# Fitting a nanobody to a TerB family protein

The target is a TerB family tellurite resistance protein from a Myxococcales bacterium, and the binder is a nanobody of 112 residues.

Target sequence: MTDATQSSGGLTPEVIDVFARGLYHLANVDGIDAREERLIQEFLEETGSDLTLEALKGSAFSPVEAAMVLETSHIRRVFVKAAVAMVRADGVYSDAERHAIGELADAFDMSNAEFGDIEQEAARVSLD

Starting nanobody: EVQLVESGGGLVQAGGSLRLSCVASGIGPNLAAAAWYRQPPGNERDWVATIFWIVTDYADSVKGRFTVSRDNAKNTLYLQMNSLEPEDTATYYCWDNLKGIWGQGTLVTVSS

In silico complex, binder last:
């Protein structure tokens, strides 16, 4: 079992791009709503990304690509937690959303127990 | 160029509390993806807590006792440390994940 490893450098534009594309496509599993759009726009602004929601709409995403870019257990855990927190923004965490995020957790080699813990933690996130 | 300056460390009795601050300076997004690490005397630097966008995450050893937070208007990252134990003794470092920059550290000593 691996705790988060000490980073030797900062987040790359490639990592931020994968986060943005993944967040959009996971939010869009049941059709993206305005709250999720606002949250993703906030993410883009906070990270200084040049991406737009329109660019994300036309983009592709796969759990395999995400696993290739997000190489540490720490960043993978952060991404899965962020995804669950975001899709719960309207108070509903659908089976389709959970399934899609679960496939991502599987690609990240997360155990079912770890994923469940992350889901419980994400349920307590307060969204502005 | 971002520079990070930690403060708030000191000597505290076991069971006590401390609040650490990390002030970022420089142009651009600061502390958008940020973390606290700690280095116990004679040991490696260990991850403590992360804040990124809408989520926080914690090392198991500090869950329930430590809280990371951020004030974007002040470009400041905080670590509230409660129920401190002697094992929490370490130099605490702020890390800006987006910029890849460490602070200089602040020493926390927890006495029994």
């Amino acid at each position: 079992m691996t705790d988060a490893t000490q980073s030797s450098g900062g987040l790359t534009p490639e990592v931020i791009d994968v986060f943005a594309r993944g967040l959009y496509h996971l939010a869009n599993v049941d059709g993206i709503d305005a709250r999720e759009e606002r949250l993703i726009q906030e993410f883009l602004e906070e990270t200084g990304s040049d991406l737009t929601l329109e660019a994300l709409k036309g983009s592709a995403f796969s759990p395999v690509e995400a696993a290739m870019v997000l190489e540490t257990s720490h960043i993978r855990r952060v991404f899965v937690k962020a995804a669950v927190a975001m899709v719960r923004a309207d108070g509903v965490y659908s089976d389709a959303e959970r399934h899609a995020i679960g496939e991502l957790a599987d690609a990240f080699d997360m155990s079912n127990a770890e994923f469940g813990d992350i889901e419980q933690e994400a349920a307590r996130v307060s969204l502005d | 160029e971002v520079q990070l300056v930690e403060s708030g460390g000191g000597l505290v009795q076991a069971g006590g509390s401390l609040r650490l601050s990390c002030v970022a300076s420089g142009i651009g997004p600061n502390l958008a993806a940020a973390a606290w690490y700690r280095q116990p005397p004679g040991n490696e630097r260990d991850w403590v807590a992360t804040i990124f966008w809408i989520v926080t995450d914690y090392a198991d050893s500090v869950k329930g006792r430590f809280t990371v937070s951020r004030d974007n208007a002040k470009n400041t990252l905080y670590l509230q440390m409660n129920s401190l134990e002697p094992e929490d003794t370490a130099t605490y470092y702020c890390w800006d994940n987006l910029k890849g920059i460490w602070g200089q550290g602040t020493l926390v000593t927890v006495s029994s």

The site is largely helical. It combines greasy side chains such as L23, F43 and V78 with charged ones such as E46, R77 and K81, bordered by loops near both ends of the target chain.

All structures and binding effects here are computed, and none is measured in a laboratory. Numbering runs sequentially along each chain, without an antibody scheme. Substitutions are always in the nanobody, and each candidate is compared with the template, the best design so far.

## A32F/D57E

This pair is predicted to strengthen binding and becomes the template. In CDR1, A32 only grazes target E46, whereas phenylalanine rests against target F43, E46 and T47. In CDR2, the longer glutamate keeps the salt bridge to target R77 and adds one to K81. Either gain in reach could help.

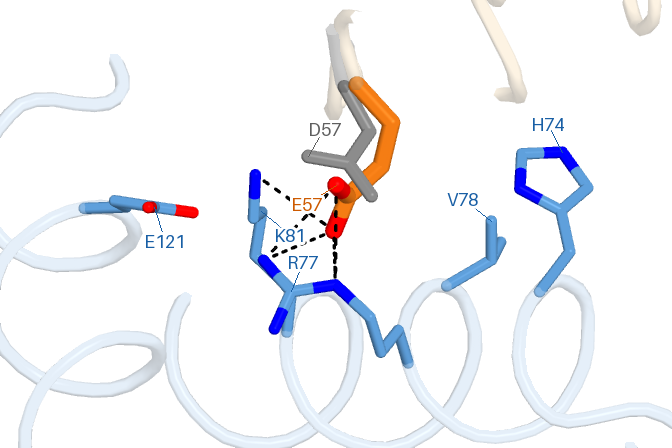
D57E near target H74, R77 and K81, with the old side chain gray, the new one orange and target residues blue, as in all close-ups. The close-ups each come from a single predicted structure, whose polar contacts are dashed; a bond that most other predictions lack is treated as absent in the text.

## F52I/W53G/N97Y

The candidate comes out ahead in the prediction and is carried forward. In CDR3, Y97 keeps the backbone hydrogen bond to target L11 and adds packing against G10 and I75. CDR2 gives up a lot: I52 retains only target V78, and G53 abandons the hydrophobic patch around target L23, L39 and F43. The pose shifts, and the new fit may offset those losses.

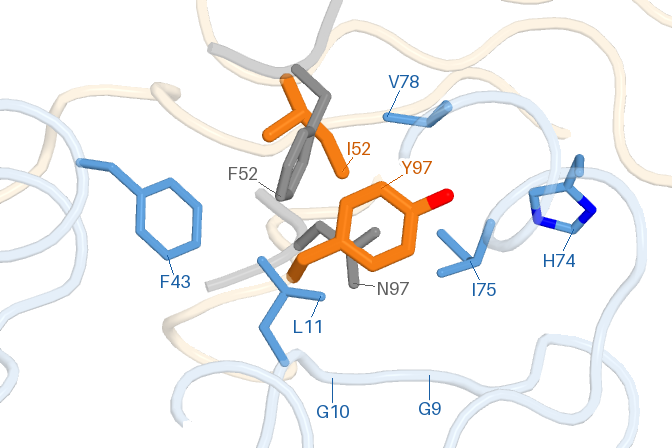
N97Y and F52I with target L11, F43, I75 and V78.

## N30S/T50A/L98F

These substitutions are expected to reduce affinity sharply. In CDR1, serine loses the hydrogen bond that N30 makes to target E46. In CDR3, F98 trades target L11 for I16, perhaps a poor exchange. Position 50 has little contact before or after.

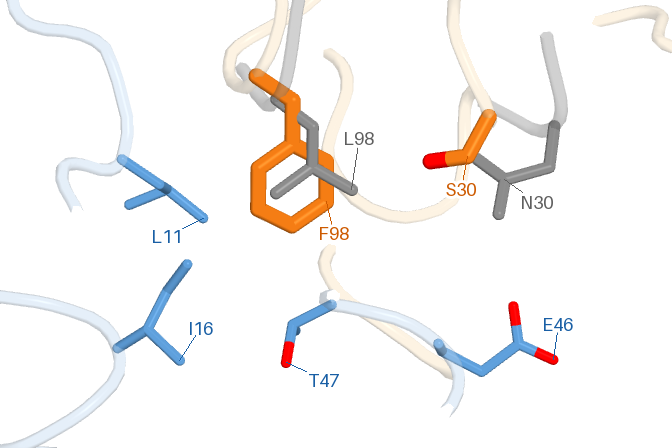
L98F and N30S beside target L11, I16, E46 and T47.

## N30D/I54V/Y97W

The predicted effect is negative. D30 replaces a hydrogen bond to target E46 with a probably repulsive pairing of acids, and the shorter V54 in CDR2 slips back from target V125, S126 and L127. W97 keeps tyrosine's contacts and adds target H74, without rescuing the combination.

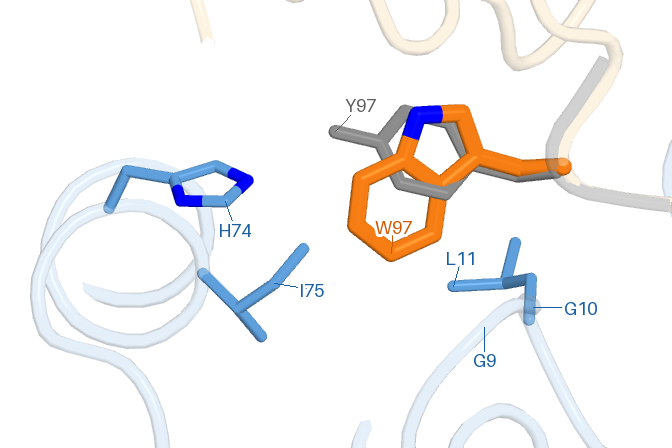
Y97W against target G10, L11, H74 and I75.

## N30D/Y97D/L98G

This candidate is predicted to bind much more weakly. D30 again faces target E46. D97 still touches target L11 but loses the backbone bond and the packing on G10 and I75, while G98 has no side chain to cover target L11 and T47. The pose moves, plausibly because CDR3 has lost its grip.

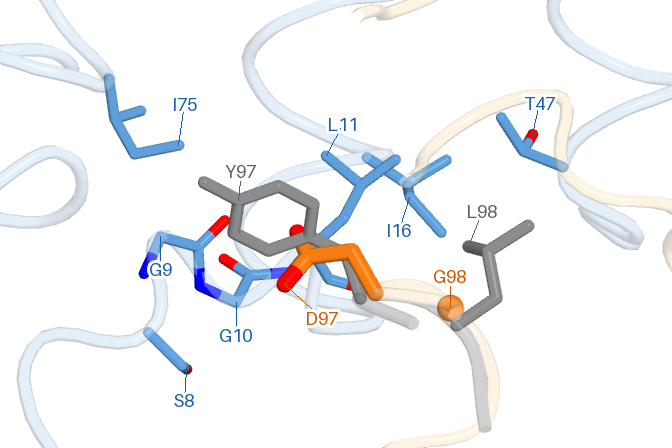
Y97D and L98G near target G10, L11, T47 and I75.

## F32A/E57D/Y97N

Restoring these starting residues puts the design far behind in the prediction. No reliable pose emerges, so new contacts cannot be described. The template's F32 ring, longer E57 and Y97 ring all go at once, leaving their individual importance unresolved.

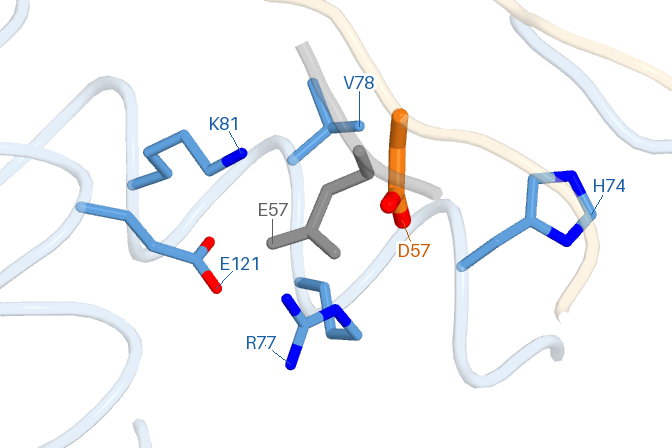
E57D with target R77, K81 and E121.

## F32Y/T50Q

The pair is predicted to weaken binding greatly. Y32 covers the same target F43, E46 and T47, and Q50 in CDR2 gains a hydrogen bond to the backbone of target H74. Binder I54 loses target S126, but the contacts hardly explain so large a drop. Burying extra polar groups might be costly.

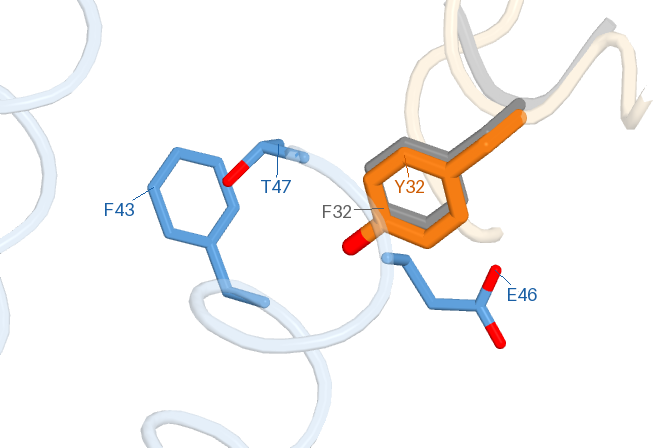
F32Y against target F43, E46 and T47.

## T56S/W95D

Affinity is expected to fall. S56 preserves the backbone hydrogen bond to target K81, as a main-chain interaction should allow. In CDR3, D95 swaps tryptophan's packing on target G9 for a hydrogen bond to S8, and binder N30 loses its bond to target E46. A small acid may be poor compensation for a broad ring.

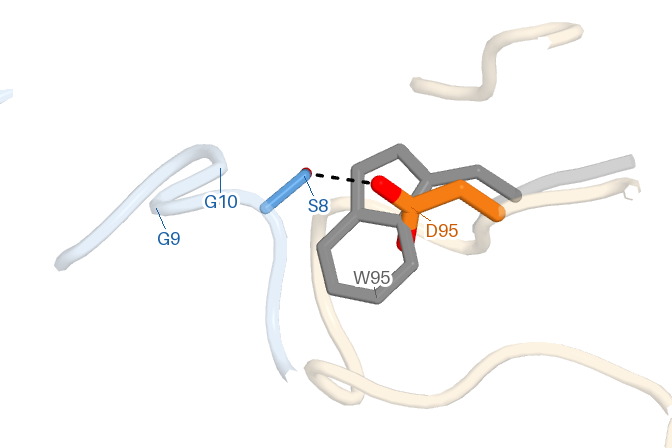
W95D beside target S8, G9 and G10.

## G28D/E57D/Y97N

The predicted effect is strongly negative. Position 28 has no lasting target contact in either form. D57 keeps both salt bridges but stops packing on target V78 and K81, while N97 keeps the backbone bond to target L11 but sheds tyrosine's packing. These polar links seem insufficient without the surrounding nonpolar contact.

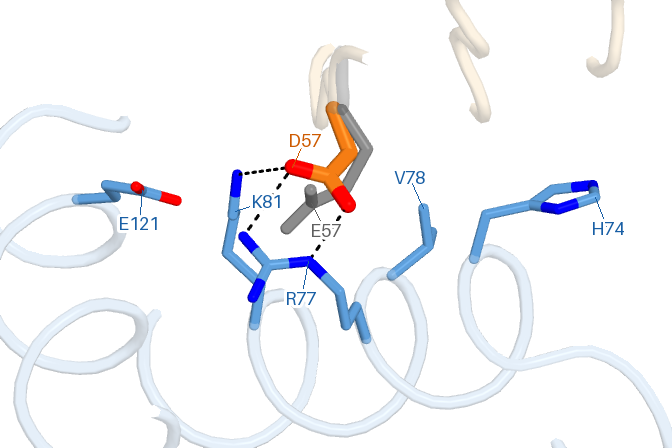
E57D near target R77, V78 and K81.

## I52F/T56Q/E57W

This combination falls far behind in the prediction and has no trustworthy pose. All three CDR2 side chains grow, which could crowd the target helix bearing V78. Tryptophan also cannot replace the salt bridges from E57 to target R77 and K81.

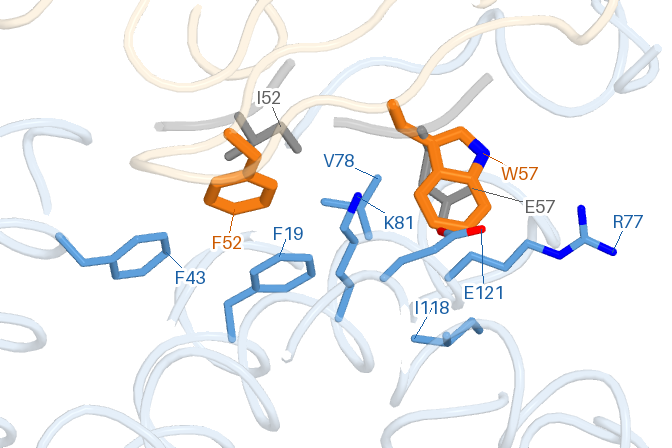
E57W and I52F with target F43, R77, V78 and K81.

## Y97F/L98I

These conservative substitutions are expected to reduce affinity substantially. F97 keeps target G10 and L11, including the backbone bond, but loses I75. I98 touches target L11 and T47 just as leucine does. Tyrosine's hydroxyl or leucine's shape may matter, though the contacts explain little of the drop.

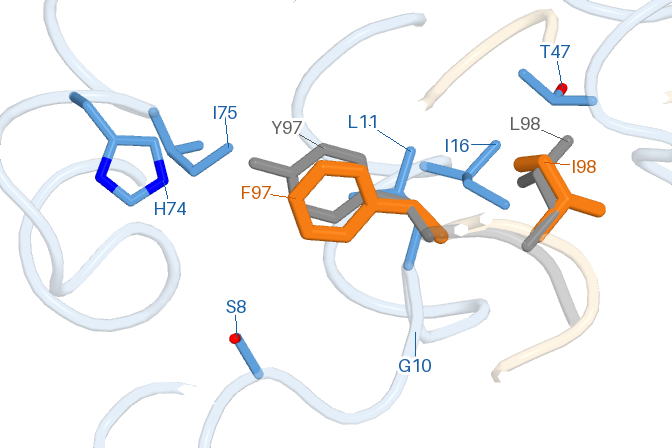
Y97F and L98I near target L11, T47 and I75.

## I52V/Y97W

Binding is predicted to be much weaker. The smaller V52 still meets target V78. W97 again adds target H74, but this time the backbone hydrogen bond to L11 disappears. Since tryptophan kept that bond in an earlier candidate, its fit may depend on the accompanying substitutions.

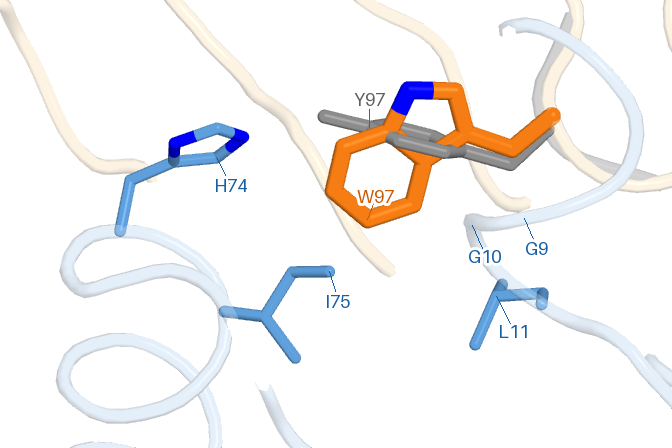
Y97W with target G10, L11, H74 and I75.

## G53W/I54D/G100Q

This candidate is predicted to bind more tightly and becomes the template. Tryptophan returns to position 53, covering target L23, L39, F43 and L127 where glycine offers nothing. D54 only skims the target's tail, and Q100 in CDR3 brushes target L11 and T12. Refilling the hydrophobic patch could outweigh some lost packing at binder positions 54, 57, 95 and 97, though W53 is not tested alone.

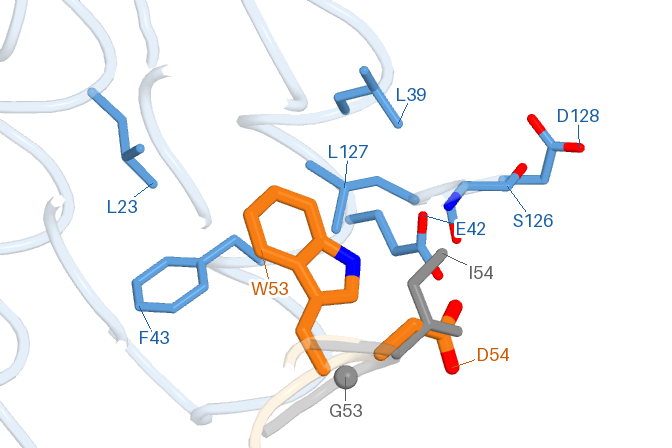
I54D and G53W near target L23, L39, F43 and L127.

## I52T/V55T/Y97I

The predicted effect is large and negative, with no dependable pose. Threonines bring hydroxyls to where the template's I52 and V55 enclose target V78, probably an unwelcome place for polarity. Isoleucine also cannot make the hydrogen bond that Y97 now forms with target H74.

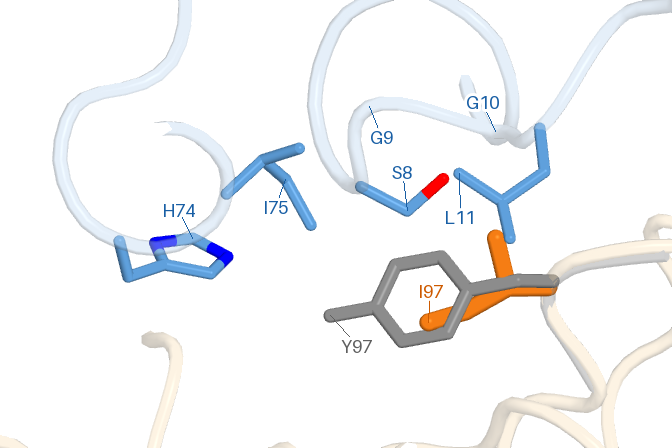
Y97I laid onto the template's pose, with target L11, H74 and I75.

## F32P/E57T/L98D

The design trails by a wide margin in the prediction. P32 gives up the ring's packing on target F43 and T47, neutral T57 loses the salt bridges to target R77 and K81, and D98 scarcely reaches target L11 and T47. The pose shifts, and added packing in CDR2 apparently cannot compensate.

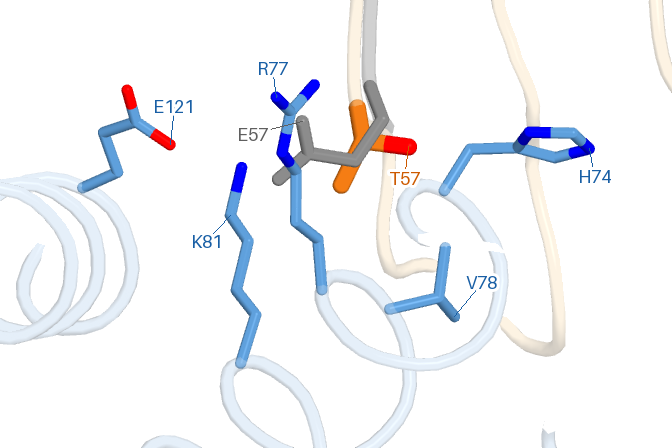
E57T beside target R77, V78 and K81.

## D54Y/E57R/W95Y

These substitutions are predicted to weaken binding. Y54 adds packing and a hydrogen bond to the backbone of target A82, while Y95 keeps target S8 and bonds to the backbone of G9. R57 pairs with target E121, but loses the bridges to R77 and K81 and puts positive charge beside R77. That reversal may outweigh the gains.

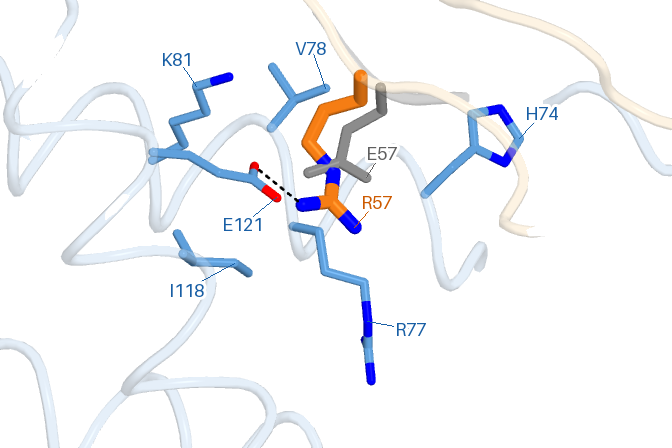
E57R among target R77, K81 and E121.

## P29T/W53K

Predicted affinity is essentially unchanged, so the template stays. T29 loses a marginal contact with target E46. K53 leaves target L23, L39 and F43, instead forming a salt bridge to E42 and a hydrogen bond to the backbone of L127. Polar contacts at the rim seem able to stand in for tryptophan's packing.

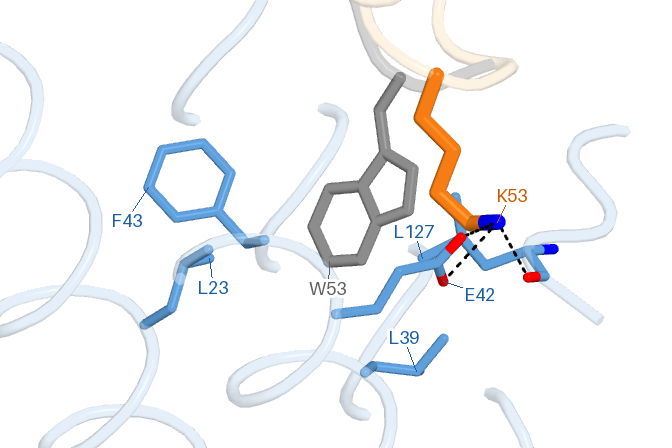
W53K with target L23, L39, E42, F43 and L127.

## I52F/D54I/E57D

Returning to these starting residues is expected to reduce affinity. F52 adds target F19, and I54 packs against target A85, M86 and L127. However, D57 keeps its salt bridges while losing its packing on target R77 and V78, and binder V55 also loses V78. A looser hold on this helix may be the cost.

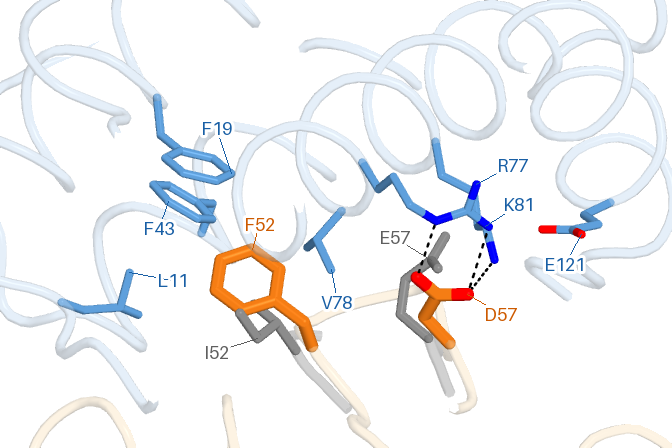
E57D and I52F near target F19, R77, V78 and K81.

## D54M/V55G/Y97K

The candidate is predicted to bind far more weakly and adopts a different pose. M54 meets target A82 and L127, but G55 loses valine's hold on target V78, K81 and A82. K97 forfeits the hydrogen bonds to target L11 and H74. Removing contacts from both loops probably unseats the nanobody.

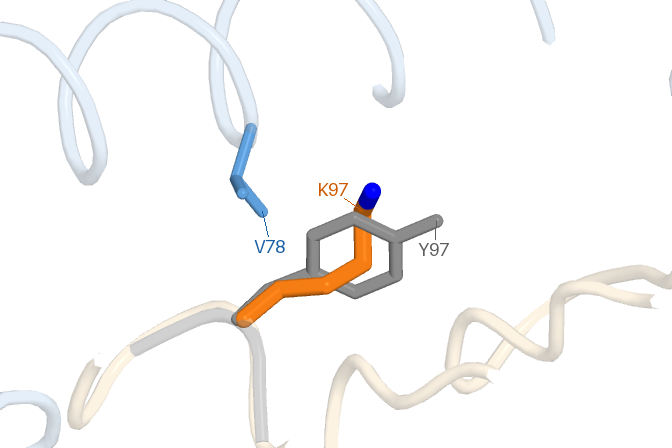
Y97K near target V78, with the old binder laid onto the new pose.

## The resulting design

The best design is the template produced by G53W/I54D/G100Q. It differs from the start by A32F/F52I/I54D/D57E/N97Y/G100Q, is predicted to bind much more tightly, and has a confidently modelled interface.

Final nanobody: EVQLVESGGGLVQAGGSLRLSCVASGIGPNLFAAAWYRQPPGNERDWVATIIWDVTEYADSVKGRFTVSRDNAKNTLYLQMNSLEPEDTATYYCWDYLKQIWGQGTLVTVSS

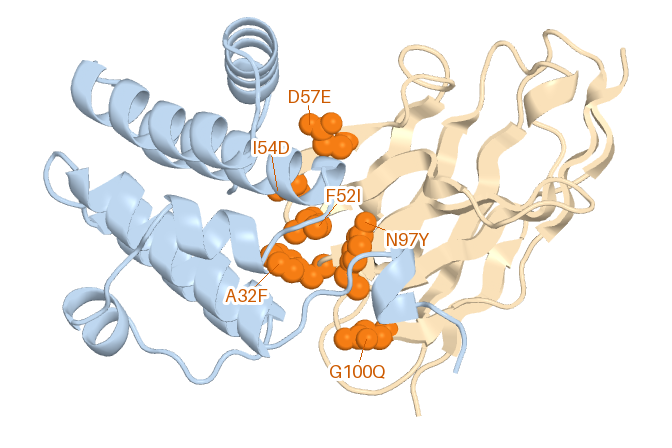
The final complex, with the target pale blue, the binder pale orange and side chains that differ from the start as orange spheres.

## What this target wants

Every candidate combines substitutions, so preferences at single positions remain inferences.

The predictions favor phenylalanine at binder position 32 against target F43 and T47, and aliphatic I52 and V55 around target V78. At 57 they favor glutamate, which both packs against the helix and bridges to target R77 and K81. Binder position 53 is more accommodating: tryptophan can cover the hydrophobic patch, or lysine can pair with target E42.

In CDR3, they favor W95 beside target S8, L98 against target L11 and T47, and Y97, which packs on target I75 and hydrogen bonds to H74 and the L11 backbone. Every candidate that replaces Y97 or L98 comes out behind, even with similar side chains.

The predictions disfavor an acid at binder position 30 facing target E46, shortening or reversing the charge at 57, and small or polar replacements for the hydrophobic contacts around target L11 and V78. Extra contacts alone do not ensure tighter predicted binding.